Designing a minibinder for a DUF1642 domain-containing protein

The site on this DUF1642 domain-containing protein poses a problem of mixed chemistry. Its strands and loops set oily side chains among hydroxyls, backbone groups and charges of both signs, and a binder must cover the former without stranding the latter. The structures and binding effects described here, however believable, come from computation and not from measurement.

Target sequence: MTYDEITVKQGEYTPIAPYNPIKGEWVLIFPVGEVDQDGYTKASRVILEGFPALEDIKTAILTWHNQEIDKEILSGFRWRDMPVWLNSENQLNYKATFDLVMQFQGGRGTLPVTFKFGHDGESVYHEFTSVDELADFYLSSVTYVKEVLSRGWAKKDAIDWSLYEQVLAQYEG

Starting binder, 77 residues: QLFLDDYNFYDFDAEDLAQLSREFKEELYRIYKRYYDEEREREREAGAESERAAAYRRERIAFLERHLRLLHRALYN

Predicted starting complex, target first:
Amino acid sequence: MTYDEITVKQGEYTPIAPYNPIKGEWVLIFPVGEVDQDGYTKASRVILEGFPALEDIKTAILTWHNQEIDKEILSGFRWRDMPVWLNSENQLNYKATFDLVMQFQGGRGTLPVTFKFGHDGESVYHEFTSVDELADFYLSSVTYVKEVLSRGWAKKDAIDWSLYEQVLAQYEG
Amino acid sequence: QLFLDDYNFYDFDAEDLAQLSREFKEELYRIYKRYYDEEREREREAGAESERAAAYRRERIAFLERHLRLLHRALYN
């Protein structure tokens, strides 16, 4: 699904509406930010093919939230002012390194270890020579991921699906 | 019948408009022209407004201008 970021004014848009009746397209608009003092908020917009069922609406909104969680995990973590990419490969490598370093207390050649941080073309290499420093890095990364997931789950749990049921019922009458 | 509400507009391209009756295109033009004029009036009166409010208005005006141009071509060319 392809989403657009738009601005909406509370009470001045319809969450589900025909978008292009000739092509059979419908629009779903859902708020994704806080309503400001003037009644405006960020919203996400997605174009759907055909009249949506409630399950199609749930899938679209939950998919958007999951994509935002994944983006925040991937590129949002900074440690000592260095951006750290937390893709699956890096998370696995960091965990494996942490486990070995803790098991051998930095012995048996488990330290020093060097990680590449940053983006391609702006890479920063960091060498860990102490158990405490590596543990701070890894545990900070785990804490960050947990916090992103917790906030994302809270946002998904807060969605009032009955609003969309009511709008759909208006078209089925 | 195609009904528009105050806050959502149909997004048609030139090929879509060619499939609509003249009467329907004239009705769309009248509706979009009314909203366009109202938004331009609000823009003229707004003075100092938030960046978010200004962006909202600019996007609505741009959408309406585009459709009014397409409708004019479809009705008179």

Each variant is compared with the parent sequence, the best design up to that point. Substitutions are always in the binder.

Binder loop residue L20 rests on target I22, while R52 in helix 3 lies against target Y40 and hydrogen-bonds to its backbone. Is L20F/R52A likely to make the binder stickier?

Prediction: No, likely far less sticky, with no reliable bound pose. Alanine may leave Y40 uncovered, or phenylalanine may crowd I22.

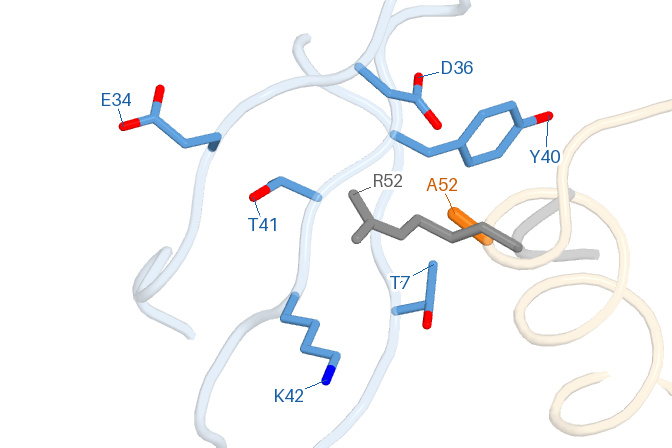
R52A near target Y40, T41 and K42, with the old side chain gray, the new one orange and target residues blue. Dashes in these pictures mark polar contacts in a single prediction; the description keeps to bonds found in a majority of the models.

Consider R52L/A55E, which replaces that same arginine and a helix 3 alanine that has no steady target contact. Does it raise, lower or preserve binding?

Prediction: It raises binding and becomes the parent sequence. L52 nestles among target T7, D36, Y40, T41 and K42, and E55 forms a salt bridge with K42. Binder S50 also gains a hydrogen bond to target D36, and binder E59 reaches target I6. Trading a positive charge for a negative one near K42 plausibly complements the broader packing, though neither substitution is tested alone.

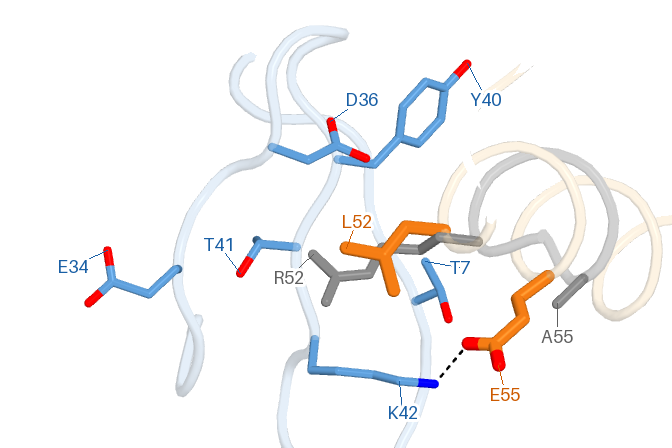
R52L/A55E beside target T7, D36, Y40 and K42.

Binder D16, in helix 1, hydrogen-bonds to target N20, pairs with K23 and, like binder L20, touches I22. Would D16F/L20W strengthen the grip?

Prediction: No, it greatly weakens it. Both rings touch I22, but the polar links of position 16 vanish. Binder D11 loses its backbone bonds to target Y19 and N20, despite a new salt bridge to R45. Extra oily surface seems a poor exchange for this network.

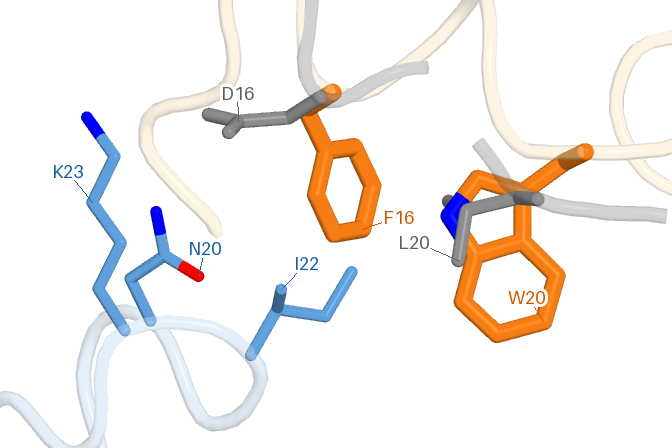
D16F/L20W beside target N20, I22 and K23.

Binder loop residue N8 touches target T14 and A17 and bonds to the T14 backbone, while L52 sits against Y40 and its neighbors. If you tried N8R/L52H, what would you anticipate?

Prediction: A steep decline. R8 keeps the packing without the hydrogen bond, H52 misses T7 and T41, and binder E59 leaves target I6 and T7. A flat, polar ring may fit here less well than leucine.

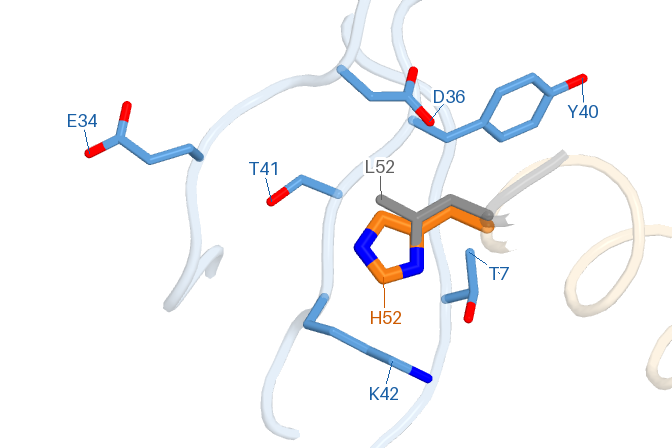
L52H among target T7, D36, Y40, T41 and K42.

Binder F3, in the N-terminal loop, has no lasting target contact, and Y56 in helix 3 leans on target T7, V8 and Y40. Is F3P/Y56S likely to make the binder stickier?

Prediction: Yes, likely stickier, and this becomes the parent sequence. P3 meets target P18, while S56 still touches T7 and Y40 and bonds to the T7 backbone. Binder D5, Y7 and S50 gain hydrogen bonds to the target's T14 backbone, K9 backbone and D38, respectively. Serine may let the helix settle closer, and proline may steady the loop.

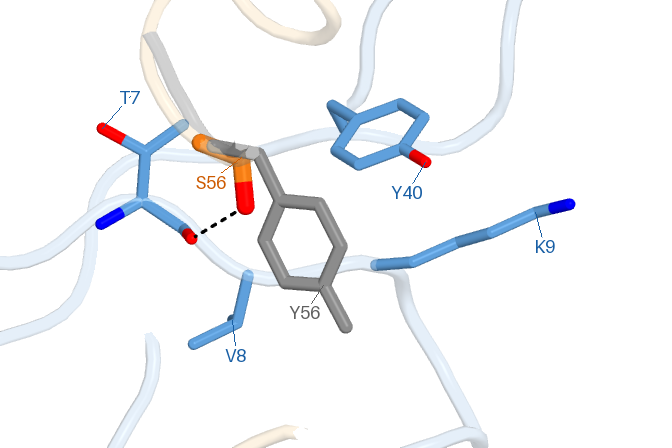
Y56S beside target T7, V8, K9 and Y40.

Consider S50H/E55L. Binder S50, in the loop before helix 3, hydrogen-bonds to target D36 and D38, and E55 pairs with K42. Is binding raised, lowered or preserved?

Prediction: It is sharply lowered, and no dependable pose emerges. Leucine cannot form the salt bridge, and histidine may be too large for serine's place by the aspartates.

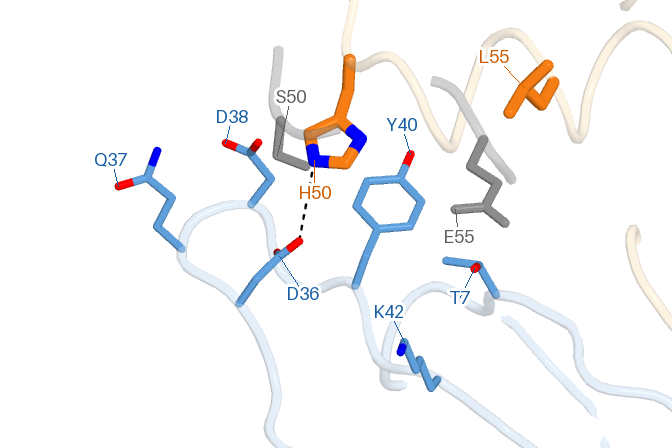
S50H/E55L near target D36, D38 and K42.

Binder N8 and S56 bond to the target backbone at T14 and T7, respectively. Would N8E/S56D strengthen the grip?

Prediction: No, it weakens it greatly. E8 only grazes target P18, D56 touches T7 and Y40 without the hydrogen bond, and binder D5 lets go of T14. Carboxylates normally cannot donate hydrogen bonds, which may explain the loss.

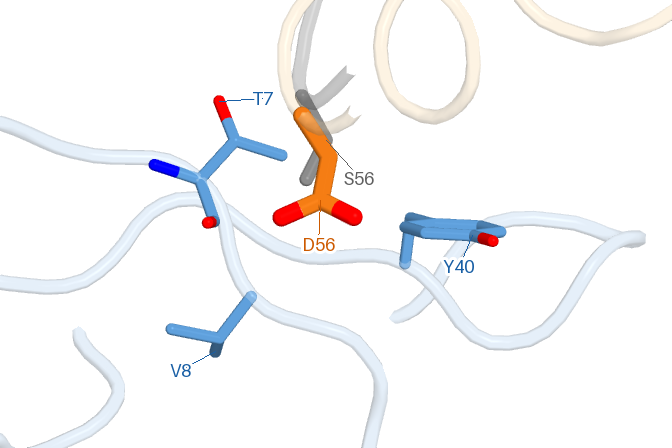
S56D beside target T7, V8 and Y40.

Binder loop residue D5 hydrogen-bonds to the side chain and backbone of target T14, and L20 contacts I22. What would you anticipate from D5S/L20I?

Prediction: Essentially no change, so the parent sequence stays. S5 merely brushes target E12, I20 keeps the I22 contact, and binder N8 picks up packing on T14. The D5 bonds appear dispensable, and isoleucine seems an adequate match for leucine.

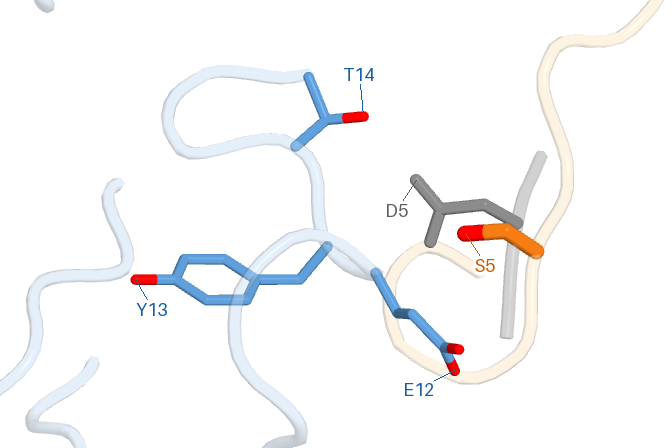
D5S near target E12, Y13 and T14.

Binder loop residue F12 covers target N20, P21 and I22, and D16 links N20 and K23. Is F12W/D16P likely to make the binder stickier?

Prediction: No, likely much less sticky, with no trustworthy pose. Proline gives up the charge and may distort helix 1, while tryptophan may overfill the space.

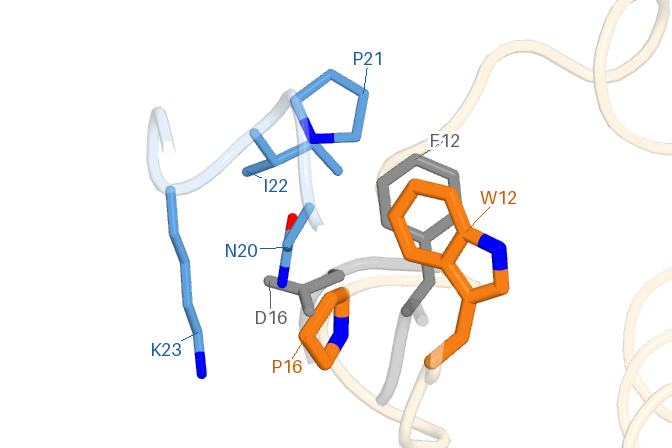
F12W/D16P beside target N20, P21, I22 and K23.

Consider Q19A/E59I. Binder Q19, in helix 1, only skims target I22, whereas E59 in helix 3 touches I6 and bonds to the side chain and backbone of T7. Does binding rise, fall or hold?

Prediction: It falls steeply, leaving no reliable pose. Isoleucine's side chain cannot make those hydrogen bonds, the likelier cause given how little Q19 touches.

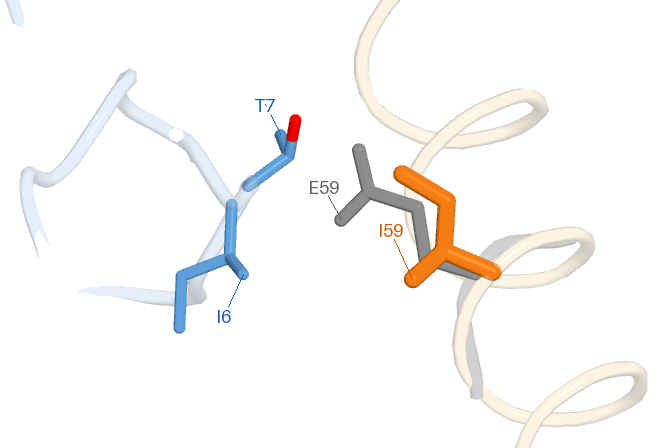
E59I overlaid on the parent pose, near target I6 and T7.

Two binder serines supply hydrogen bonds, S50 to target D36 and D38, and S56 to the T7 backbone. Would S50R/S56N strengthen the grip?

Prediction: No, it is far weaker, and the binder finds no convincing placement. Arginine's charge suits aspartates in principle, but either larger side chain may disturb a close fit.

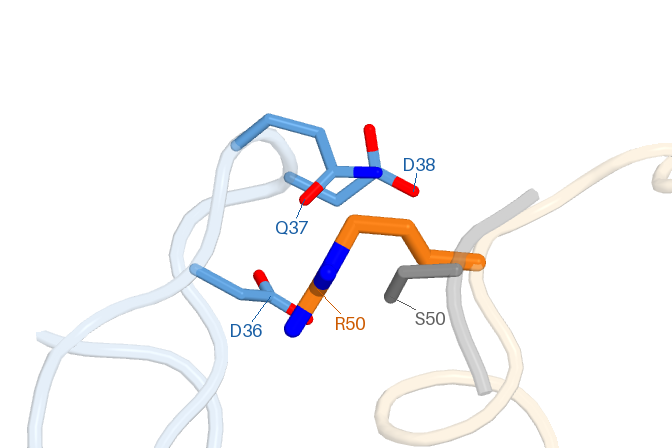
S50R overlaid on the parent pose, near target D36, Q37 and D38.

Binder loop residue D13 pairs with target K23, and A53 in helix 3 touches Y40. If you tried D13S/A53T, what would you expect?

Prediction: Much the same binding, and the parent sequence is retained. S13 has no steady contact, while T53 keeps Y40 and bonds to target D38. The gain may offset the loss, or both may matter little.

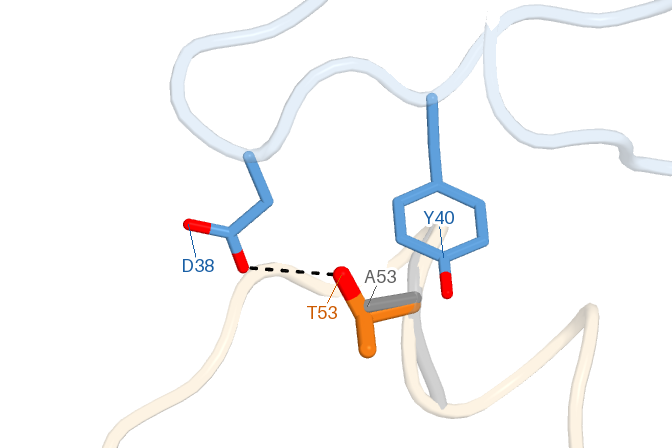
A53T beside target D38 and Y40.

Binder L52 and S56, a helical turn apart, both contact target T7 and Y40. Is L52A/S56R likely to make the binder stickier?

Prediction: No, likely far less sticky, without a credible pose. Alanine probably leaves a gap, and arginine may not reproduce serine's short backbone bond.

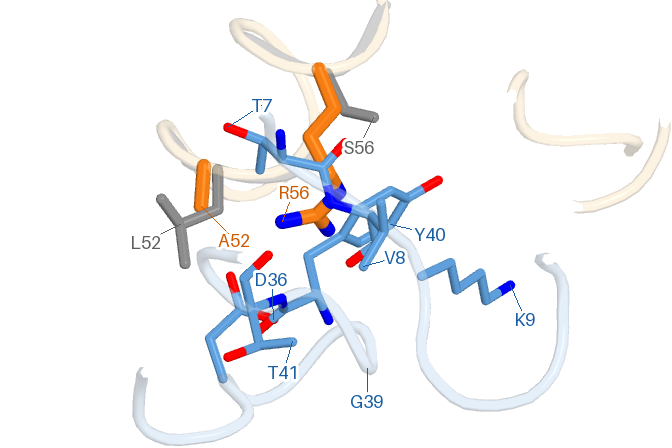
L52A/S56R overlaid on the parent pose, near target T7, D36 and Y40.

Consider F12A/L52M, which alters the binder's ring over target N20, P21 and I22 and its leucine against Y40. Does it raise, lower or preserve binding?

Prediction: It lowers binding greatly, and no settled pose is found. Losing the ring seems the more drastic change, so methionine cannot be judged separately.

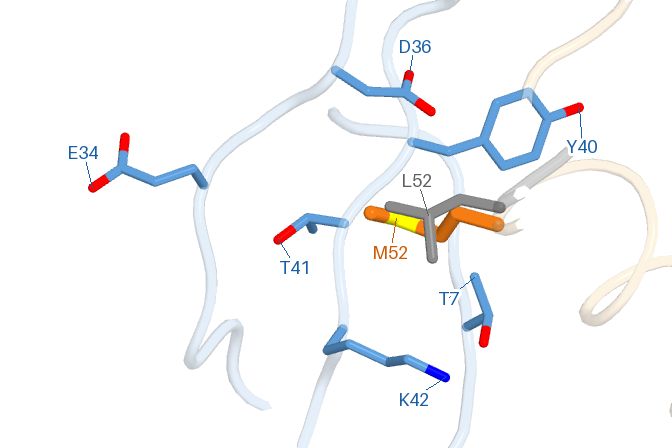
L52M overlaid on the parent pose, near target T7, Y40 and K42.

Binder S56 and E59 both hydrogen-bond to target T7, and E59 also touches I6. Would S56E/E59M strengthen the grip?

Prediction: No, it weakens it severely, with no dependable pose. Glutamate at 56 and methionine at 59 probably cannot maintain the bonds to this strand.

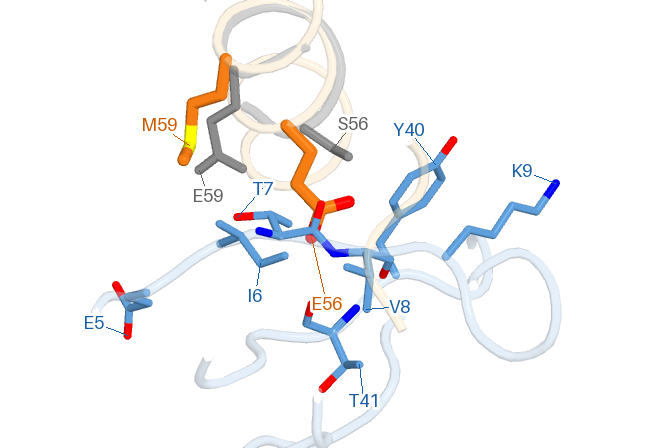
S56E/E59M overlaid on the parent pose, near target I6, T7 and Y40.

The best design carries F3P/R52L/A55E/Y56S. It is predicted to bind far better than the starting binder, with a confidently modelled interface.

Final sequence: QLPLDDYNFYDFDAEDLAQLSREFKEELYRIYKRYYDEEREREREAGAESELAAESRRERIAFLERHLRLLHRALYN

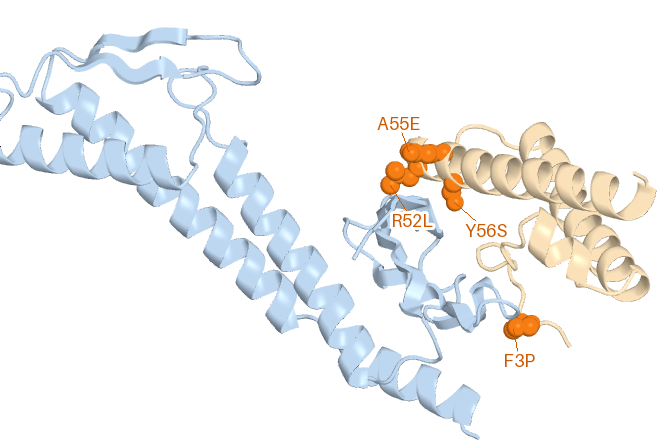
The final complex, with the target pale blue, the binder pale orange and side chains differing from the start as orange spheres.

The predictions favor two anchoring regions, though paired substitutions leave individual contributions uncertain. Around helix 3, they favor leucine at binder position 52 against target Y40, small hydroxyl side chains at 50 and 56 for D36/D38 and the T7 backbone, and glutamates at 55 and 59 for K42 and T7. Near the binder's N-terminus, they favor proline at 3 against target P18, asparagine at 8 for the T14 backbone, phenylalanine at 12 over P21 and I22, and aspartate at 16 for N20 and K23. Binder D11 ties this segment to the target's Y19 backbone but is never varied.

Binder positions 5, 13 and 53 appear to tolerate small polar replacements, and 20 accepts leucine or isoleucine. The predictions argue against aromatics at 20, alanine at 12 or 52, enlarging either anchoring serine, and replacing the carboxylates at 16, 55 or 59 with nonpolar side chains.